# Exploring a minibinder's interface with a YD repeat protein

The binder covers one face of a helix, a neighboring strand and the loop at the chain's end in a YD repeat-containing protein from Geodermatophilus, shown here as what may be a single domain. This surface mixes charged side chains with nonpolar patches.

Target sequence: MTRYRLTTADGSVLREWDAADARTAEDEAVRTVEEHRASDPQGAAGYLLTDEGGGDVARWGPVAP

Starting binder, 82 residues: SLSILDLSLEEVRRLMRMLAEAVGRDPDNELRARQIEGYRREVEAARSEEEARAIARSLAQANGVFLREDFPEFFAILEPEQ

Predicted complex (target, then binder):
């Protein structure tokens, strides 16, 4: 189990949780990002998934920045 | 040796159609298939190859672990590291 953190582009922590590996964490992050976008359409600015060492796992941002 | 950096707008569109079809063949990929279809639609709507390439690269950033594990030939095109 490794700890993961999903943050929005403004630095707010959306979710923290433990997952068995990066694949599982990414799967769960995709679901969380979709739910967050649905509940806050103007909040689609960006998301970053990191592991406990601060390594980047995945990111979602504006398609055309 | 094929790289997203060298693809024309139409080639990026074709790549995205191929990826969406490949991902969608397995019903276990339903959530990923829906997300990736969204990126494919954005690439179809893109007005320049630079915009289309950026959208495709964003797909790889959001799905990098999934693509490296399950679709490595697509990932190699989308994130060409040398």
């Amino acid at each position: 189990m490794t700890r993961y953190r999903l943050t929005t582009a403004d630095g707010s922590v959306l979710r923290e949780w433990d997952a068995a590996d990066a694949r599982t964490a990414e799967d769960e992050a995709v679901r969380t990002v979709e739910e967050h976008r649905a509940s806050d359409p103007q909040g689609a600015a960006g998301y970053l998934l990191t592991d406990e060492g601060g390594g980047d796992v995945a990111r979602w941002g504006p398609v055309a920045p | 040796s094929l790289s997203i950096l060298d693809l024309s707008l139409e080639e990026v569109r074709r790549l995205m159609r191929m990826l969406a079809e490949a991902v969608g063949r397995d019903p276990d990929n339903e959530l990923r298939a829906r997300q990736i279809e969204g990126y494919r639609r954005e690439v179809e709507a893109a007005r320049s190859e630079e915009e289309a390439r950026a959208i495709a690269r964003s797909l790889a950033q959001a799905n990098g672990v999934f693509l490296r594990e399950d679709f490595p030939e697509f990932f190699a095109i989308l994130e060409p590291e040398q």

All structures and binding effects are predictions from modelled interfaces, not measurements. Each trial mutates the best design so far and is compared with it.

## Phe66Ser

Phe66, in the binder's third helix, hydrogen-bonds through its backbone to target Glu26. Can serine stand in?

The mutation is computed to be strongly unfavorable, and no reliable binding arrangement emerges. Serine has the same backbone, so the ring may be needed to hold this segment in shape.

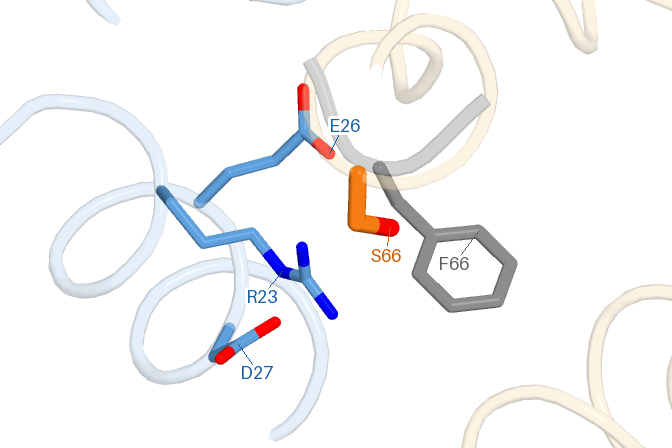
Phe66Ser overlaid on the earlier pose near target Arg23, Glu26 and Asp27, with the old side chain gray, the new orange and target residues blue. Dashes in these pictures mark polar contacts in a single prediction; only those that persist from model to model count as bonds in the text.

## Gln35Phe

Gln35, in the binder's second helix, only grazes target Val30, Glu34 and Trp60. What does phenylalanine do here?

It is computed to be highly unfavorable, although it packs against all three and target Val33. Covering the charge of Glu34 with a nonpolar ring may cost more than the packing returns.

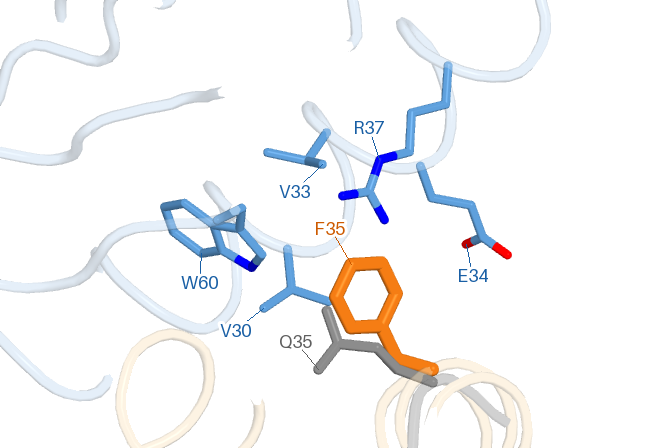
Gln35Phe with target Val30, Val33, Glu34, Arg37 and Trp60.

## Ala62Phe

Binder Ala62, in the third helix, makes a backbone-to-backbone hydrogen bond with target Arg59 and rests on target Trp60. How does phenylalanine compare?

The computed effect is strongly unfavorable, and the binder's placement becomes uncertain. A large ring probably cannot fit where the backbones approach so closely.

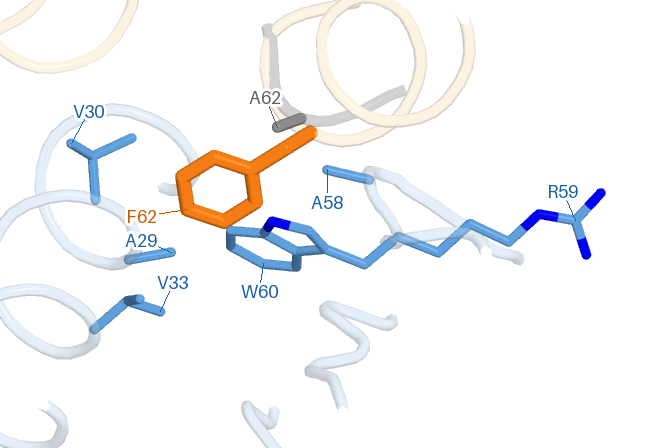
Ala62Phe with target Ala29, Val30, Val33, Ala58, Arg59 and Trp60.

## Glu69Tyr

Glu69, also in the binder's third helix, lies against target Arg23 and forms a salt bridge with it. What happens with tyrosine?

This is computed to be very unfavorable. Tyrosine still touches Arg23, and binder Arg32 no longer sits close to that like charge, but neither seems to repay the lost salt bridge.

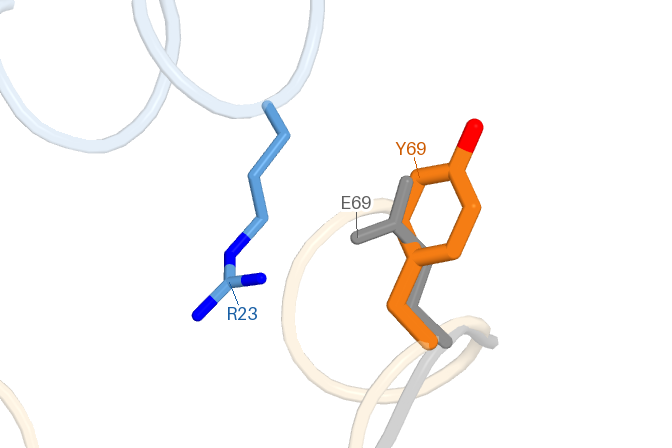
Glu69Tyr with target Arg23.

## Gln35Tyr

How does tyrosine fare in place of binder Gln35, with its light touch on target Val30, Glu34 and Trp60?

It is computed to be unfavorable, though less so than phenylalanine. The ring meets target Val30 and Pro65, and a hydrogen bond forms with Trp60. That bond may partly offset the cost of a bulky aromatic.

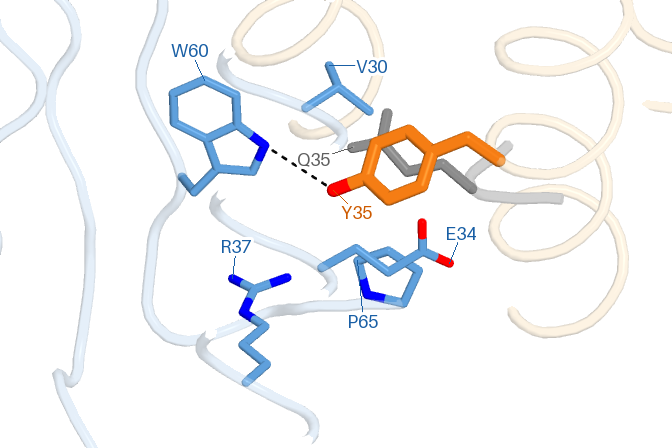
Gln35Tyr with target Val30, Glu34, Arg37, Trp60 and Pro65.

## Glu69Leu

Can leucine replace binder Glu69, which both packs and pairs charges with target Arg23?

The swap is computed to be strongly unfavorable, leaving no dependable model of the complex. Like tyrosine, leucine is uncharged, which suggests that the negative charge matters.

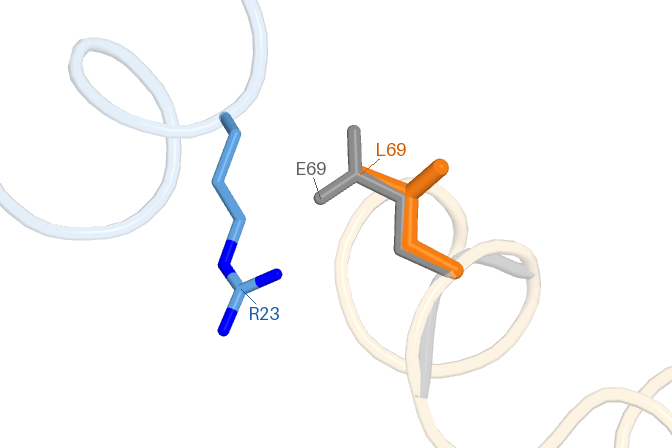
Glu69Leu overlaid on the earlier pose beside target Arg23.

## Gln61Arg, Phe66Tyr and Glu69Met

In the binder's third helix, Gln61 packs and pairs backbones with target Arg59, Phe66 bonds to target Glu26, and Glu69 bridges to target Arg23. What if all three change?

Together they are computed to be highly unfavorable, with no convincing docked position. Losing the Glu69 charge could suffice, and Arg61 might repel Arg59, but the effects cannot be separated.

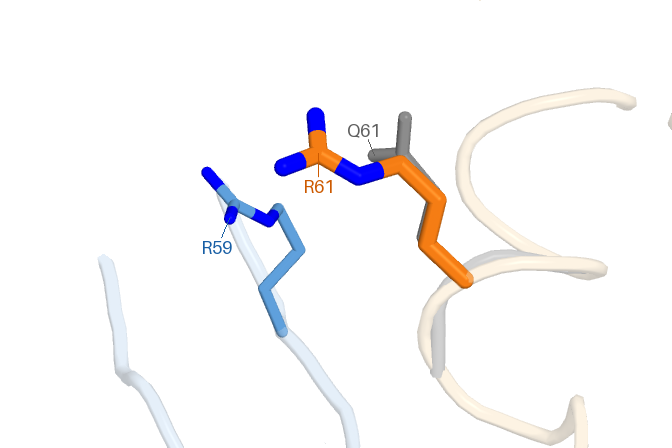
Gln61Arg overlaid on the earlier pose beside target Arg59.

## Leu31Ser, Gly64Gln and Glu69Ser

Leu31, in the binder's second helix, rests on target Val30 and Arg31. In the third, Gly64 bonds through its backbone to target Glu26, and Glu69 pairs with target Arg23. How does this combination fare?

It is computed to be unfavorable. Gln64 keeps its backbone bond and adds a hydrogen bond to the backbone of target Val57, while binder Arg34 gains a salt bridge with target Glu34. Both serines merely brush the target, however, and those losses probably outweigh the gains.

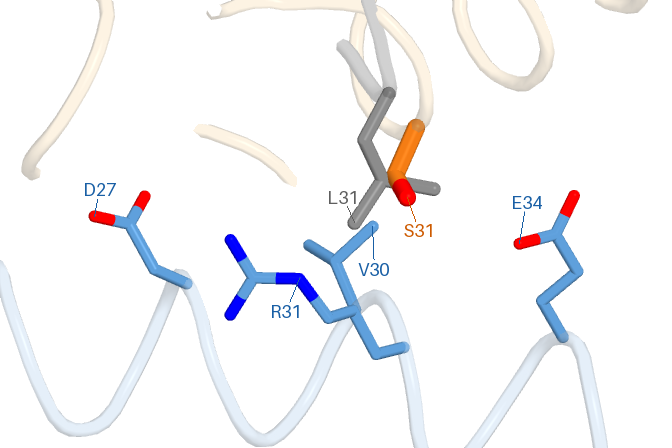
Leu31Ser with target Asp27, Val30, Arg31 and Glu34.

## Ala62Leu

Binder Ala62 touches target Trp60 and pairs backbones with target Arg59. What does leucine change?

The result is computed to be very unfavorable. Leucine still reaches Trp60, but the backbone bond disappears. As with phenylalanine, extra bulk probably holds the chains apart.

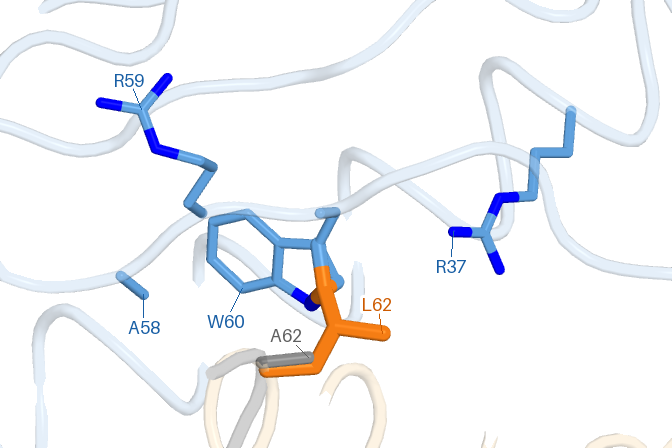
Ala62Leu with target Arg37, Ala58, Arg59 and Trp60.

## Glu42Leu

Glu42, in the binder's second helix, lies against Val63 in the target's terminal loop. How does leucine fare there?

It is computed to be favorable, giving a new best design so far. Leu42 packs against target Ala64 and Pro65, while binder Gln35 now contacts target Val30 and Glu34, hydrogen-bonding to the latter. These nonpolar loop residues plausibly suit leucine better than a charge.

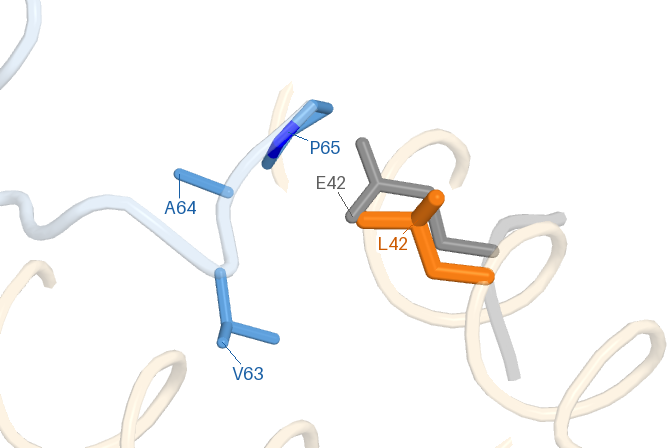
Glu42Leu with target Val63, Ala64 and Pro65.

## Leu31Pro

Binder Leu31 covers target Val30 and Arg31. Can proline do that job?

The computed effect is unfavorable. Proline packs only against Arg31, binder Gln35 loses target Glu34, and binder Leu42 loses target Ala64. Proline's short reach and tendency to disturb helices may both contribute.

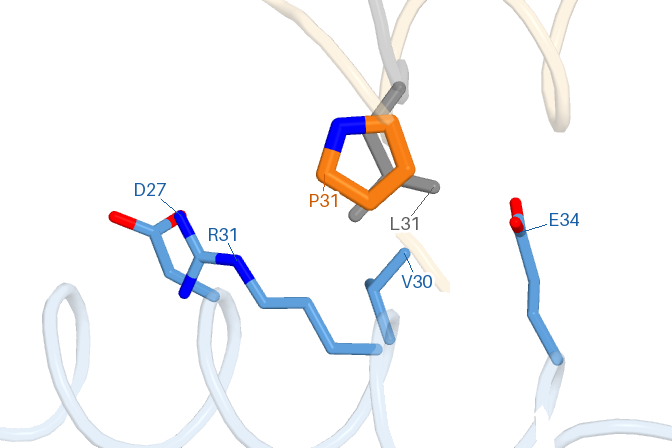
Leu31Pro with target Asp27, Val30, Arg31 and Glu34.

## Ala62Gly

Binder Ala62 sets its methyl group on target Trp60 and bonds to the backbone of target Arg59. What follows from removing the methyl?

The mutation is computed to be roughly neutral and is not kept. Glycine retains the Arg59 bond and adds a backbone hydrogen bond to Trp60, while binder Gln35 and Tyr39 lose some packing. Smallness seems to be the main requirement.

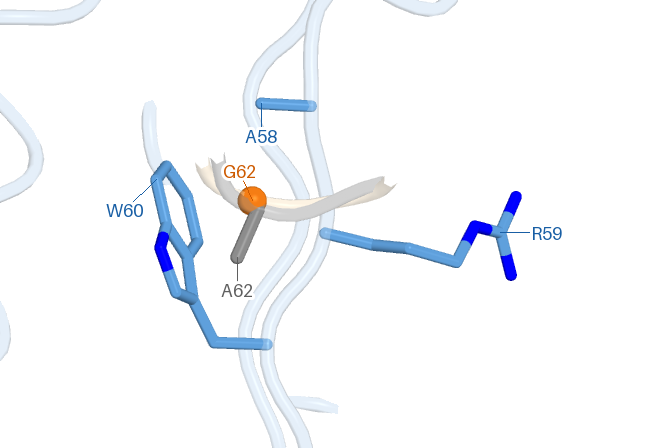
Ala62Gly with target Ala58, Arg59 and Trp60.

## Gly64Ser

Binder Gly64 holds target Glu26 through a backbone hydrogen bond. What difference does serine make?

This mutation is computed to be favorable and is carried forward with Leu42. The Glu26 bond remains, while binder Gln35 loses its hold on target Val30 and Glu34. The contacts do not explain the gain, though serine may steady a flexible backbone.

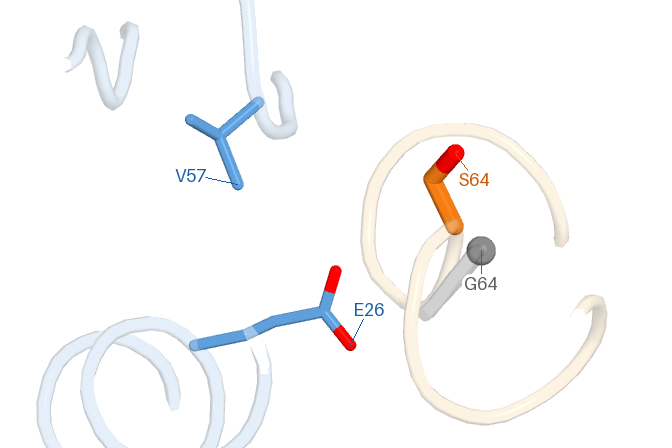
Gly64Ser with target Glu26 and Val57.

## Val12Thr, Glu37Asp and Ser64Asn

Binder Val12 and Glu37, in the first and second helices, have no lasting target contacts, while Ser64 bonds through its backbone to target Glu26. What do these mutations do together?

The trio is computed to be favorable, and all three are kept. Thr12 and Asp37 still make no steady contact, and binder Leu42 leaves target Pro65. Asn64 keeps the Glu26 bond and, like Gln64 earlier, reaches the backbone of target Val57. That bond may help, but no trial isolates it.

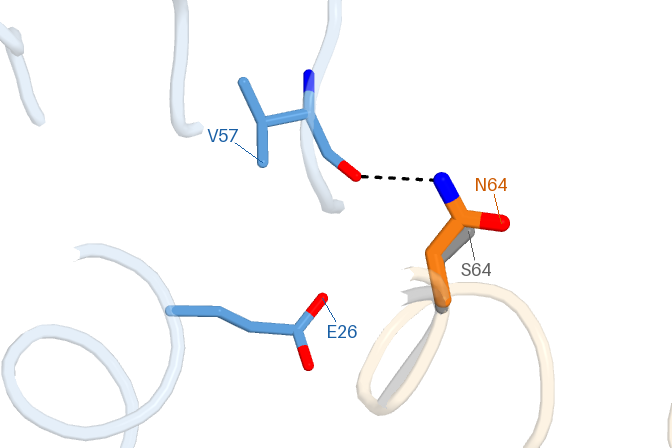
Ser64Asn with target Glu26 and Val57.

## Arg34Tyr, Gln35Val and Asp70Glu

Binder Arg34 and Asp70, in the second and third helices, form salt bridges with target Glu34 and Arg23, respectively. Binder Gln35 skims target Val30, Trp60 and Pro65. What happens when all three are replaced?

The set is computed to be strongly unfavorable, and the binding geometry becomes unreliable. Tyrosine removes a charge, valine suits helices poorly, and glutamate lengthens the acid's reach. Any of these might contribute.

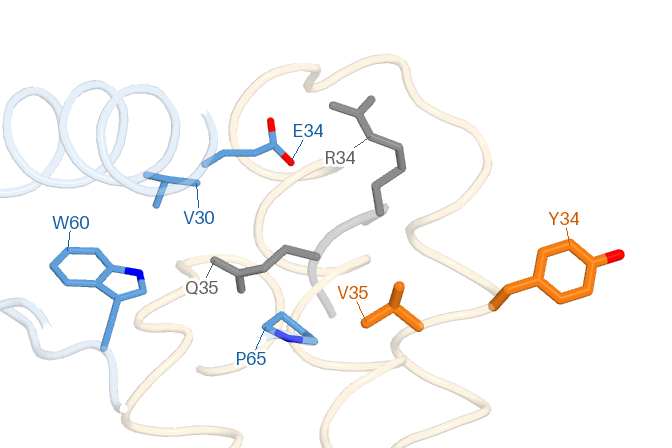
Arg34Tyr and Gln35Val overlaid on the earlier pose near target Val30, Glu34, Trp60 and Pro65.

## Ile4Val, Gly38Trp and Val65Ala

Ile4, in a binder loop, has no steady target contact, and Gly38, in the second helix, hardly meets target Pro65. Val65, in the third, packs against target Ala22, Arg23 and Glu26 and bonds to Glu26 through its backbone. How do the replacements fare?

Their combined effect is computed to be highly unfavorable. Val4 makes no lasting contact. Trp38 packs against target Ala64 and Pro65 and bonds to the Ala64 backbone. Ala65 keeps its backbone bond but packs only against Arg23. Binder Arg34, Tyr39 and Asn64 lose their links to target Glu34, Pro65 and Val57, respectively. Added bulk, lost packing or both may unsettle the fit.

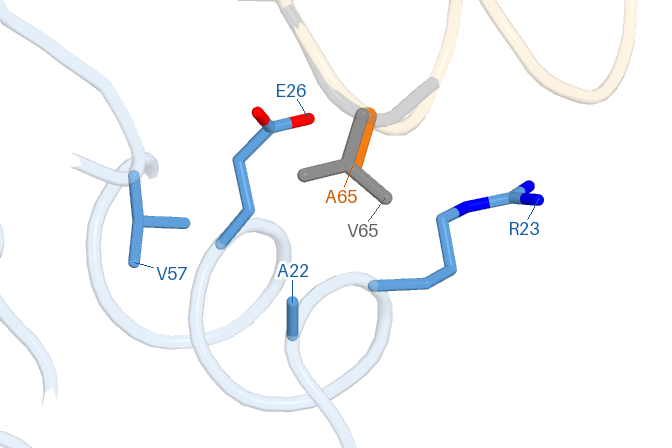
Val65Ala with target Ala22, Arg23, Glu26 and Val57.

## What this target wants from a binder

The best design overall carries Val12Thr, Glu37Asp, Glu42Leu and Gly64Asn. Its modelled interface is confident, and it is computed to be much more favorable than the start.

Final binder: SLSILDLSLEETRRLMRMLAEAVGRDPDNELRARQIDGYRRLVEAARSEEEARAIARSLAQANNVFLREDFPEFFAILEPEQ

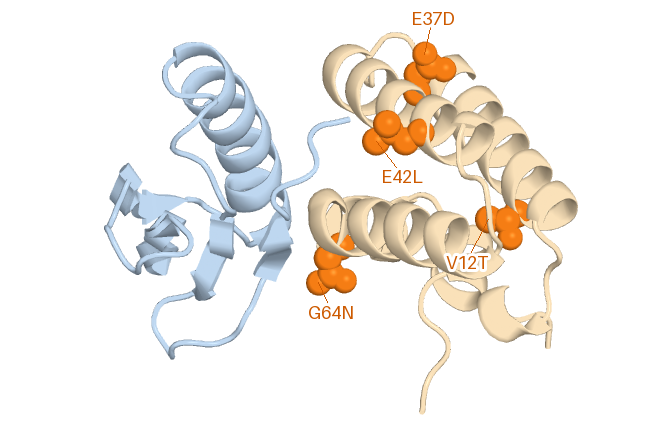
The final complex, with the target pale blue, the binder pale orange and side chains that differ from the start as orange spheres.

The predictions favor a close backbone fit along the binder's third helix. Positions 61 and 62 pair with target Arg59, and 62 needs alanine or glycine. Positions 64 to 66 hydrogen-bond to target Glu26, with a polar residue such as serine or asparagine at 64, valine retained at 65 and phenylalanine at 66. Binder Glu69 and Asp70 supply negative charges for target Arg23, with the evidence clearest at 69.

In the second helix, the models favor leucine at 31 over target Val30 and Arg31, and leucine at 42, although its loop contacts do not persist in the final design. Binder Arg32 pairs with target Glu26 and Asp27, binder Arg34 with target Glu34, and binder Tyr39 rests on target Pro65.

The predictions disfavor bulk at 62, aromatics at 35, proline at 31, serine at 66 and loss of the charge at 69. Extra contacts alone do not ensure better predicted binding.